User: The target is glutaredoxin from Saprospirales.

Target sequence: MRTHEREILIYYNPRASAHKKVIALAKGMGVPVRTFTFEQAPSTSTSWQQIIAALDIHPKQLLNKADPYYQEHIRGCDFSEECWIKVIQNNPELIKAPIALRGNKAILCEQATDIYKLQQENAKV

Starting nanobody: QVQLVETGGGLVQPGGSLRLSCTASGFTFSYYWMTWYRQAPGKQRELVAVINPDGSSTNYTDSVRGRFTISRDNTKNMVYLQMNSLKPEDTAVYYCNVFLSDSWGQGTQVTVSS

The two are predicted to dock like this:
Amino acid sequence: MRTHEREILIYYNPRASAHKKVIALAKGMGVPVRTFTFEQAPSTSTSWQQIIAALDIHPKQLLNKADPYYQEHIRGCDFSEECWIKVIQNNPELIKAPIALRGNKAILCEQATDIYKLQQENAKV
Amino acid sequence: QVQLVETGGGLVQPGGSLRLSCTASGFTFSYYWMTWYRQAPGKQRELVAVINPDGSSTNYTDSVRGRFTISRDNTKNMVYLQMNSLKPEDTAVYYCNVFLSDSWGQGTQVTVSS
Repeated sequence: MRTHEREILIYYNPRASAHKKVIALAKGMGVPVRTFTFEQAPSTSTSWQQIIAALDIHPKQLLNKADPYYQEHIRGCDFSEECWIKVIQNNPELIKAPIALRGNKAILCEQATDIYKLQQENAKV
Repeated sequence: QVQLVETGGGLVQPGGSLRLSCTASGFTFSYYWMTWYRQAPGKQRELVAVINPDGSSTNYTDSVRGRFTISRDNTKNMVYLQMNSLKPEDTAVYYCNVFLSDSWGQGTQVTVSS
């Protein structure tokens, strides 16, 4: 798997209509779009480490804190960064938004229009 | 046919420094995010650092933040890891890799021991 300035890569939850809306908007941006569900990829803890590092966020910030499972089982826990990644791997349905990459940028699309943050002229990376 | 060759490892005393280099070939290096990983004996491989294609964004695992610096030279197809203030727990084989790729080189051994 690789990033490329002329290609948008999106990881998403296929059961979340809000995530599918991000993909629909991305397809209108004039470059190829490659998509994977969170269950298909990233498939390993090392892949998740890379994505979280590229997003430059704490792993907890990926999770939908309003979800009943989060509230019942995860809220208030003080996990190490490695353990947070295992929580994410085991609970991909809790990831609150699609993750999109293009060229020099990686973003968490908490709003569907956040995908337009990947919009740039081809001469600028 | 991605090829990655890591060099610069060695034996160093605690508090010392090393600079690792990775020479990349077989792909358009400047298009890709690059990473450094390490693997200590009996442990899983862990991310150390990541750098985006133009080098404008870097990130690090917490255990090396402030001590290690990742950089790249797209004219030479090289990625570097400057390791300062080395500790015994930094002892590992270090690997560079293309972001989200399974193409691994042989790595370079770093041993931090008094």

Reply: All structures and binding outcomes here are predictions, with no measurements behind them.

User: Numbering each chain sequentially, what does the binder mutation P53A do?

Reply: Pro53 in CDR2 rests against target Gly103 and Asn104. With alanine, the modelled interaction gets stronger, and this variant becomes the parent. The new residue forms a backbone-to-backbone hydrogen bond with Gly103, plausibly using the amide hydrogen that proline lacks. Binder Trp33 also gains a bond to the backbone of target Arg102, and binder Tyr31 meets target Arg6.

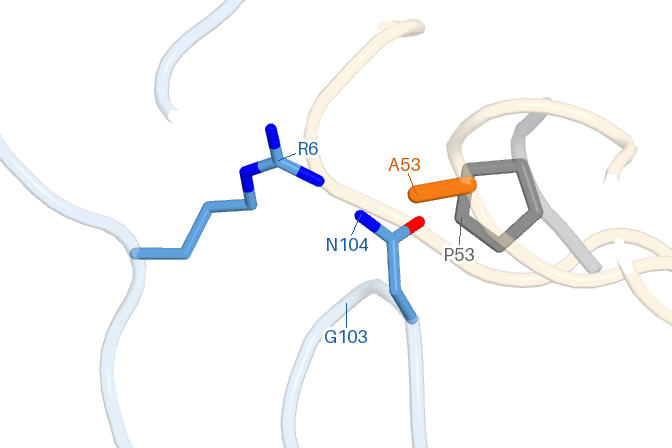
P53A, with the old side chain gray, the new one orange, and target Arg6, Gly103 and Asn104 blue. Only one of the repeated predictions is pictured each time, with dashes for its possible hydrogen bonds; the text goes by what most predictions agree on, which may be fewer bonds.

User: What about F99D?

Reply: Phe99 in CDR3 nestles among target Gln50, Ile51, Ala54 and Leu101. The variant is expected to be a much weaker binder. No reliable binding pose emerges, probably because burying a charge in this largely nonpolar patch is costly.

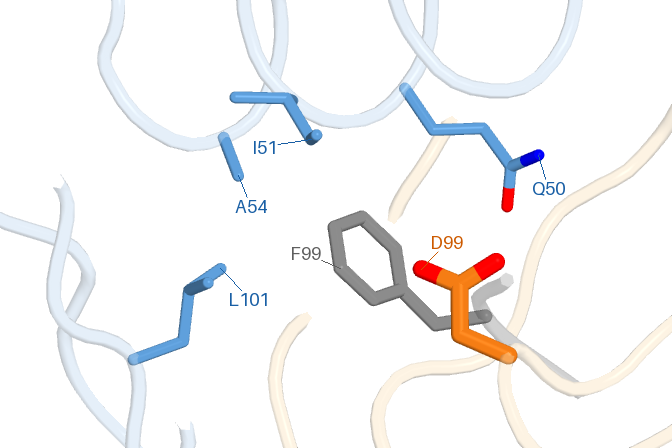
F99D overlaid on the parent's pose, with target Gln50, Ile51, Ala54 and Leu101.

User: And A53N?

Reply: Binder Ala53 lies against target Gly103, their backbones hydrogen-bonded. Asparagine is far inferior by the score. It touches target Asn104 instead, and the backbone bond disappears, as does the bond from binder Trp33 to target Arg102. The larger side chain may prevent a close approach.

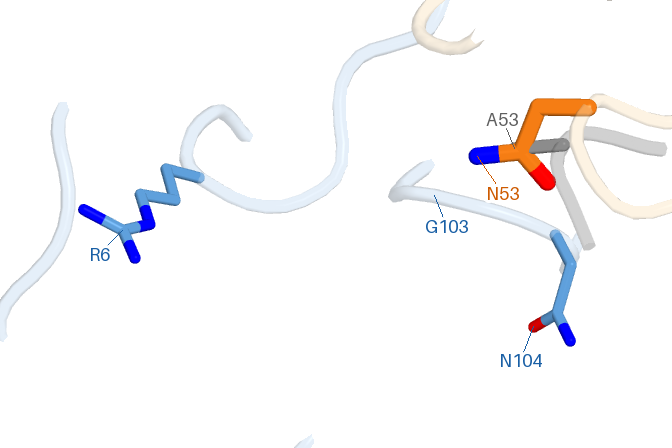
A53N near target Arg6, Gly103 and Asn104.

User: How does L100Y fare?

Reply: Leu100 in CDR3 contacts target Tyr11, Ser47, Gln50 and Ile51, and its backbone bonds to Gln50. The modelled interaction gets much weaker. The variant cannot be placed with confidence, so perhaps a long, rigid ring does not fit where leucine does.

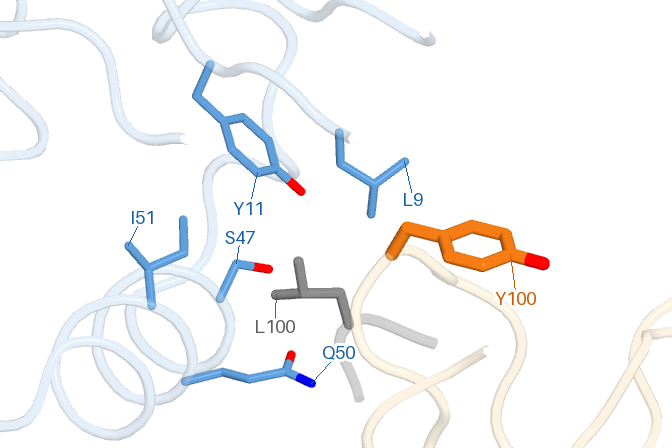
L100Y among target Leu9, Tyr11, Ser47, Gln50 and Ile51.

User: What happens with Y31R?

Reply: Tyr31 in CDR1 bonds to the backbone of target His4 and leans on Arg6. By the score, this variant is far inferior to the parent. Arginine makes a salt bridge with target Glu5, but the binder loses its bonds from Trp33 to Arg102 and from Ala53 to Gly103. The new pairing may pull the loops out of position.

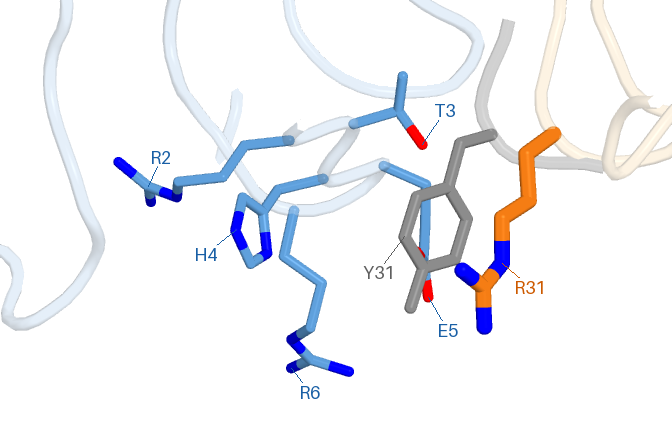
Y31R beside target Arg2 through Arg6.

User: What does W33F do?

Reply: Trp33 in CDR1 covers target Ala54 and Gly103 through Ala106, and bonds to the backbones of Arg102 and Gly103. Phenylalanine is expected to give a far weaker binder. Its pose is uncertain, likely because the smaller ring fills less space and lacks tryptophan's hydrogen-bond donor.

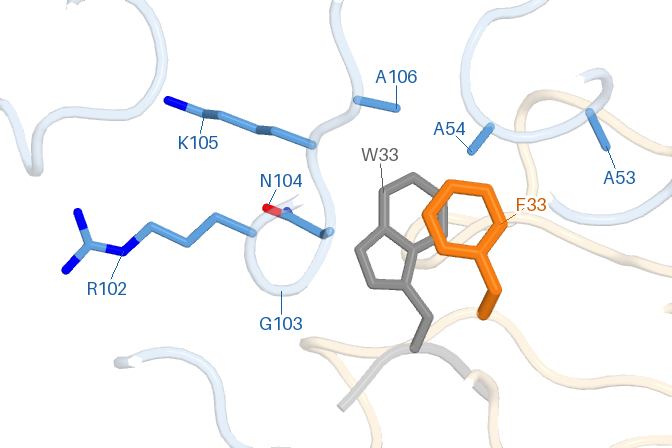
W33F with target Ala53, Ala54 and Arg102 through Ala106.

User: And Y31G?

Reply: This removes the tyrosine that meets target His4 and Arg6. The modelled interaction is essentially unchanged, and the parent stays. Glycine only grazes target Glu5 and Gly103. The ring therefore seems dispensable, which suggests that arginine's penalty comes from what it adds.

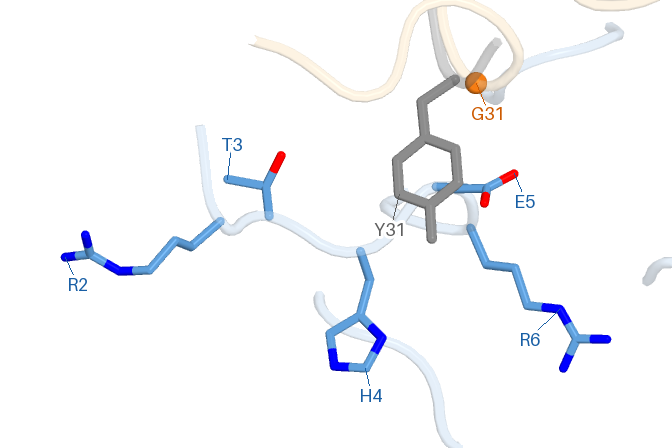
Y31G beside target Arg2 through Arg6.

User: How about A53Y?

Reply: The parent's alanine sits snugly against target Gly103. With tyrosine, the modelled interaction gets far weaker, and no dependable pose is found. Together with asparagine, this suggests there is room for only a small side chain.

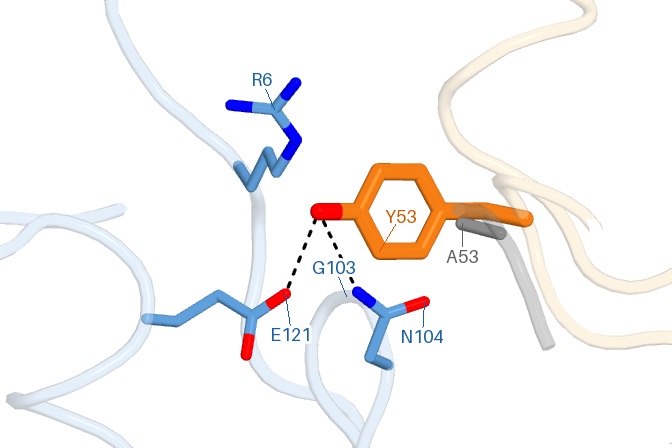
A53Y near target Arg6, Gly103, Asn104 and Glu121.

User: What comes of F99R?

Reply: The mutation replaces the ring lying against target Gln50, Ile51, Ala54 and Leu101. The result is far inferior by the score, with no trustworthy placement. This patch appears to tolerate neither a positive nor a negative charge.

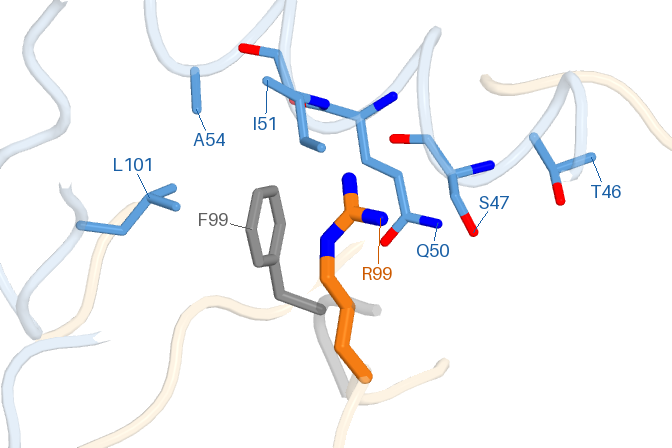
F99R overlaid on the parent's pose, with target residues including Gln50, Ile51, Ala54 and Leu101.

User: And S30A?

Reply: Ser30 in CDR1 only brushes target Arg6. The variant is expected to be a much weaker binder. Alanine makes no consistent contact with the target, and the contacts do not explain so large a loss.

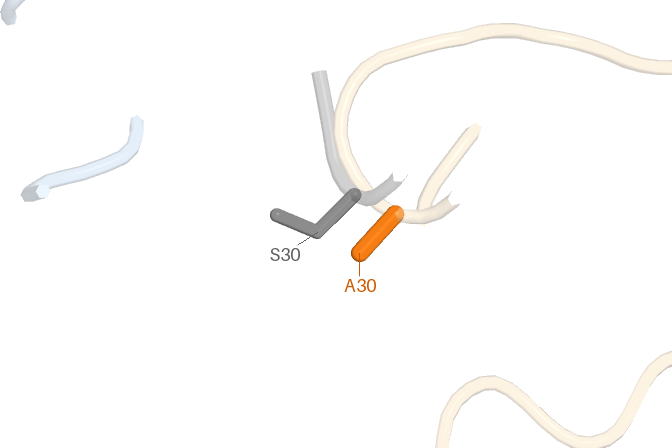
S30A, with no target residue near enough to draw.

User: What does S57F do?

Reply: Ser57 in CDR2 has no lasting contact with the target. The variant is superior by the score and becomes the parent, carrying P53A with it. Phe57 lies against target Ala54 and Asp56, so the ring probably extends the interface over surface that serine cannot reach.

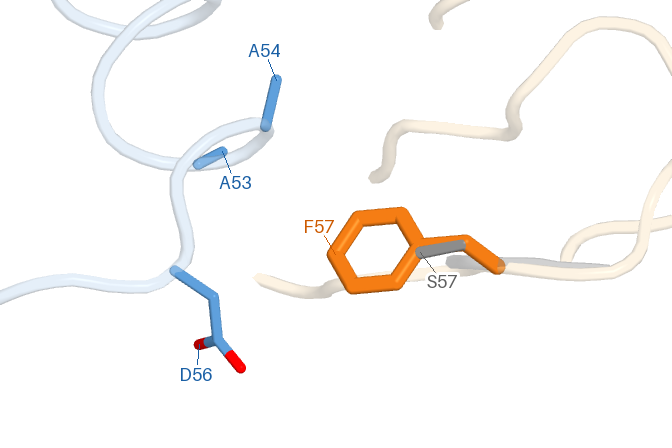
S57F beside target Ala53, Ala54 and Asp56.

User: How does D102F compare with that parent?

Reply: Binder Asp102 in CDR3 does not steadily engage the target. With phenylalanine, the modelled interaction gets weaker. The ring merely skims target Ala41, Thr44 and Ser47, perhaps leaving a greasy group exposed with little packing in return.

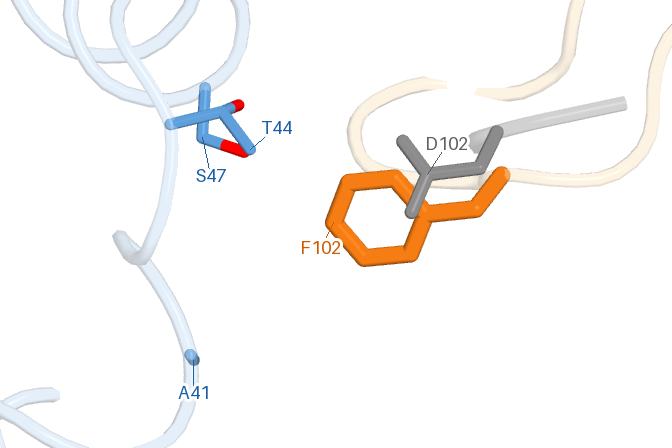
D102F near target Ala41, Thr44 and Ser47.

User: What about N52Q?

Reply: Asn52 in CDR2 touches target Asn104 and bonds to its backbone. A far weaker binder is expected, and its position on the target is unresolved. Glutamine keeps the amide but adds a methylene, which may carry it past its partner.

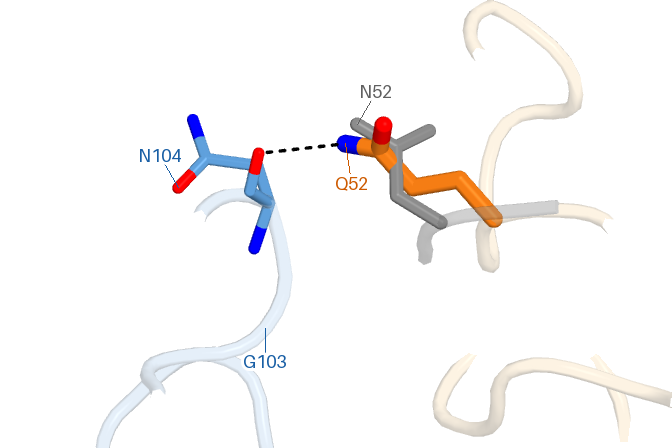
N52Q beside target Gly103 and Asn104.

User: And D102Q?

Reply: Binder Asp102, again, has no regular partner on the target. This variant is about level by the score and is not kept. Glutamine lightly touches target Thr44 and Ser47, while binder Tyr31 gains a bond to target His4. The charge seems unnecessary, though a polar residue appears to suit the site.

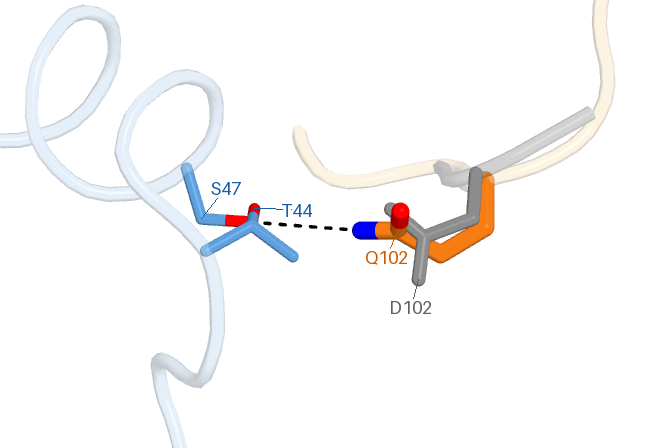
D102Q near target Thr44 and Ser47.

User: What happens with F99Y?

Reply: Phe99 fits against target Gln50, Ile51, Ala54 and Leu101. Adding a hydroxyl makes the modelled interaction much weaker and leaves no convincing pose. All three replacements add polarity, so the site likely needs a nonpolar group, and it may also lack room for the extra oxygen.

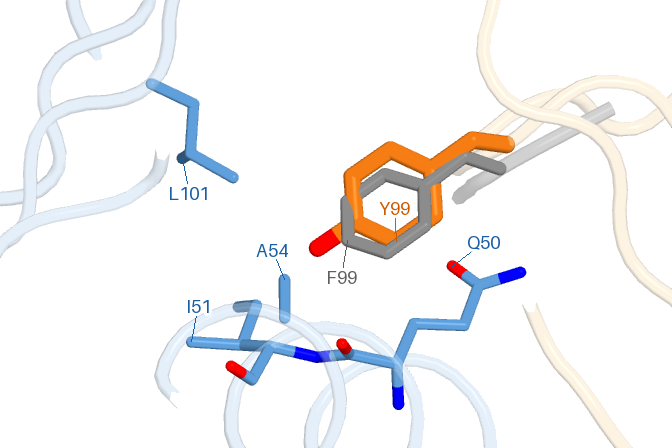
F99Y among target Gln50, Ile51, Ala54 and Leu101.

User: How does D54N fare?

Reply: Binder Asp54 in CDR2 rests on target Asn104, bonding through both backbone and side chain. Predicted binding holds about steady, and the parent is retained. Asparagine makes the same contacts, suggesting that they do not depend on the charge.

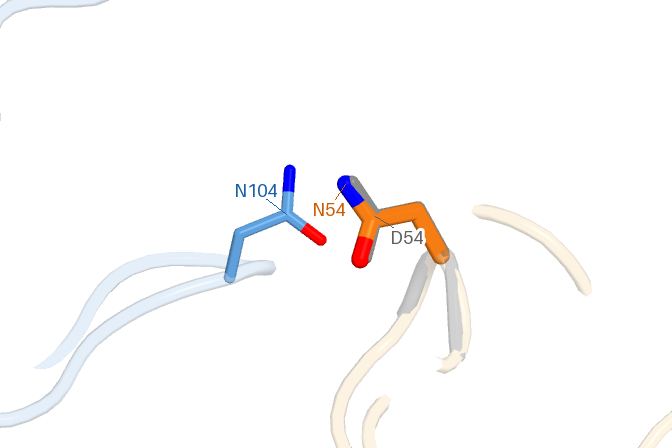
D54N beside target Asn104.

User: And N59I?

Reply: Asn59 in CDR2 contacts target Ala53, bonding to its backbone and to target Asp56. Isoleucine is far inferior by the score, and no clear binding arrangement appears. Its side chain cannot form either hydrogen bond, which is the likely cause.

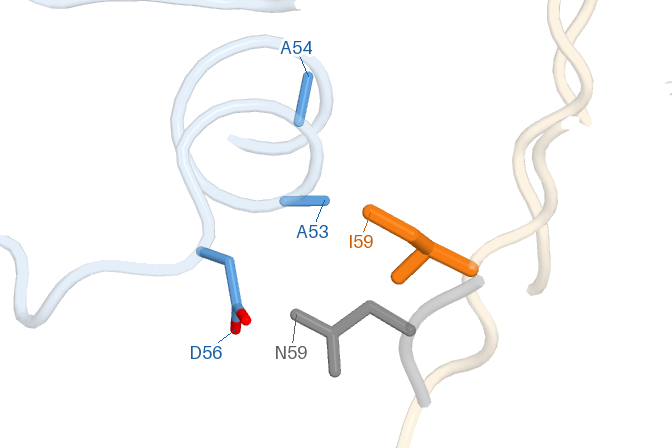
N59I near target Ala53, Ala54 and Asp56.

User: Which design is best overall?

Reply: The variant carrying P53A and S57F has a confidently predicted interface and is expected to be a much stronger binder than the starting nanobody.

Final sequence: QVQLVETGGGLVQPGGSLRLSCTASGFTFSYYWMTWYRQAPGKQRELVAVINADGSFTNYTDSVRGRFTISRDNTKNMVYLQMNSLKPEDTAVYYCNVFLSDSWGQGTQVTVSS

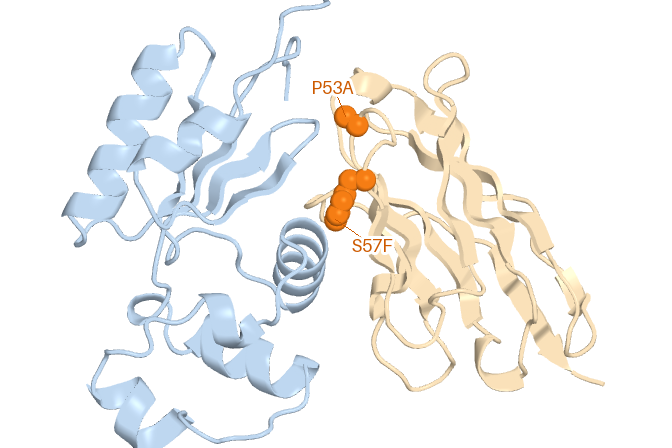
The final complex, with the target pale blue, the binder pale orange, and the side chains changed by P53A and S57F as orange spheres.

User: What does this target want from a binder?

Reply: The predictions favor a hold on two neighboring surfaces. On the target helix around Gln50 and Ile51, they favor nonpolar Phe99 and Leu100 from the binder. At the helix's end, near target Ala54 and Asp56, they favor the binder's aromatic Phe57 and hydrogen-bonding Asn59. Binder Thr35, Tyr37, Leu47 and Val50 also line this helix, but no variant tests them.

Around the target's Gly103 and Asn104 turn, they favor closely fitted hydrogen bonds to the backbone, made by the binder's large Trp33, short Asn52 and small Ala53. Binder Ser30 is also preferred over alanine, for unclear reasons.

The binder tolerates glycine at 31, asparagine at 54 and glutamine at 102. The predictions disfavor charge or a hydroxyl at 99, tyrosine at 100, bulk at 53, arginine at 31, a smaller ring at 33, a longer amide at 52, and hydrophobic replacements at 59 or 102.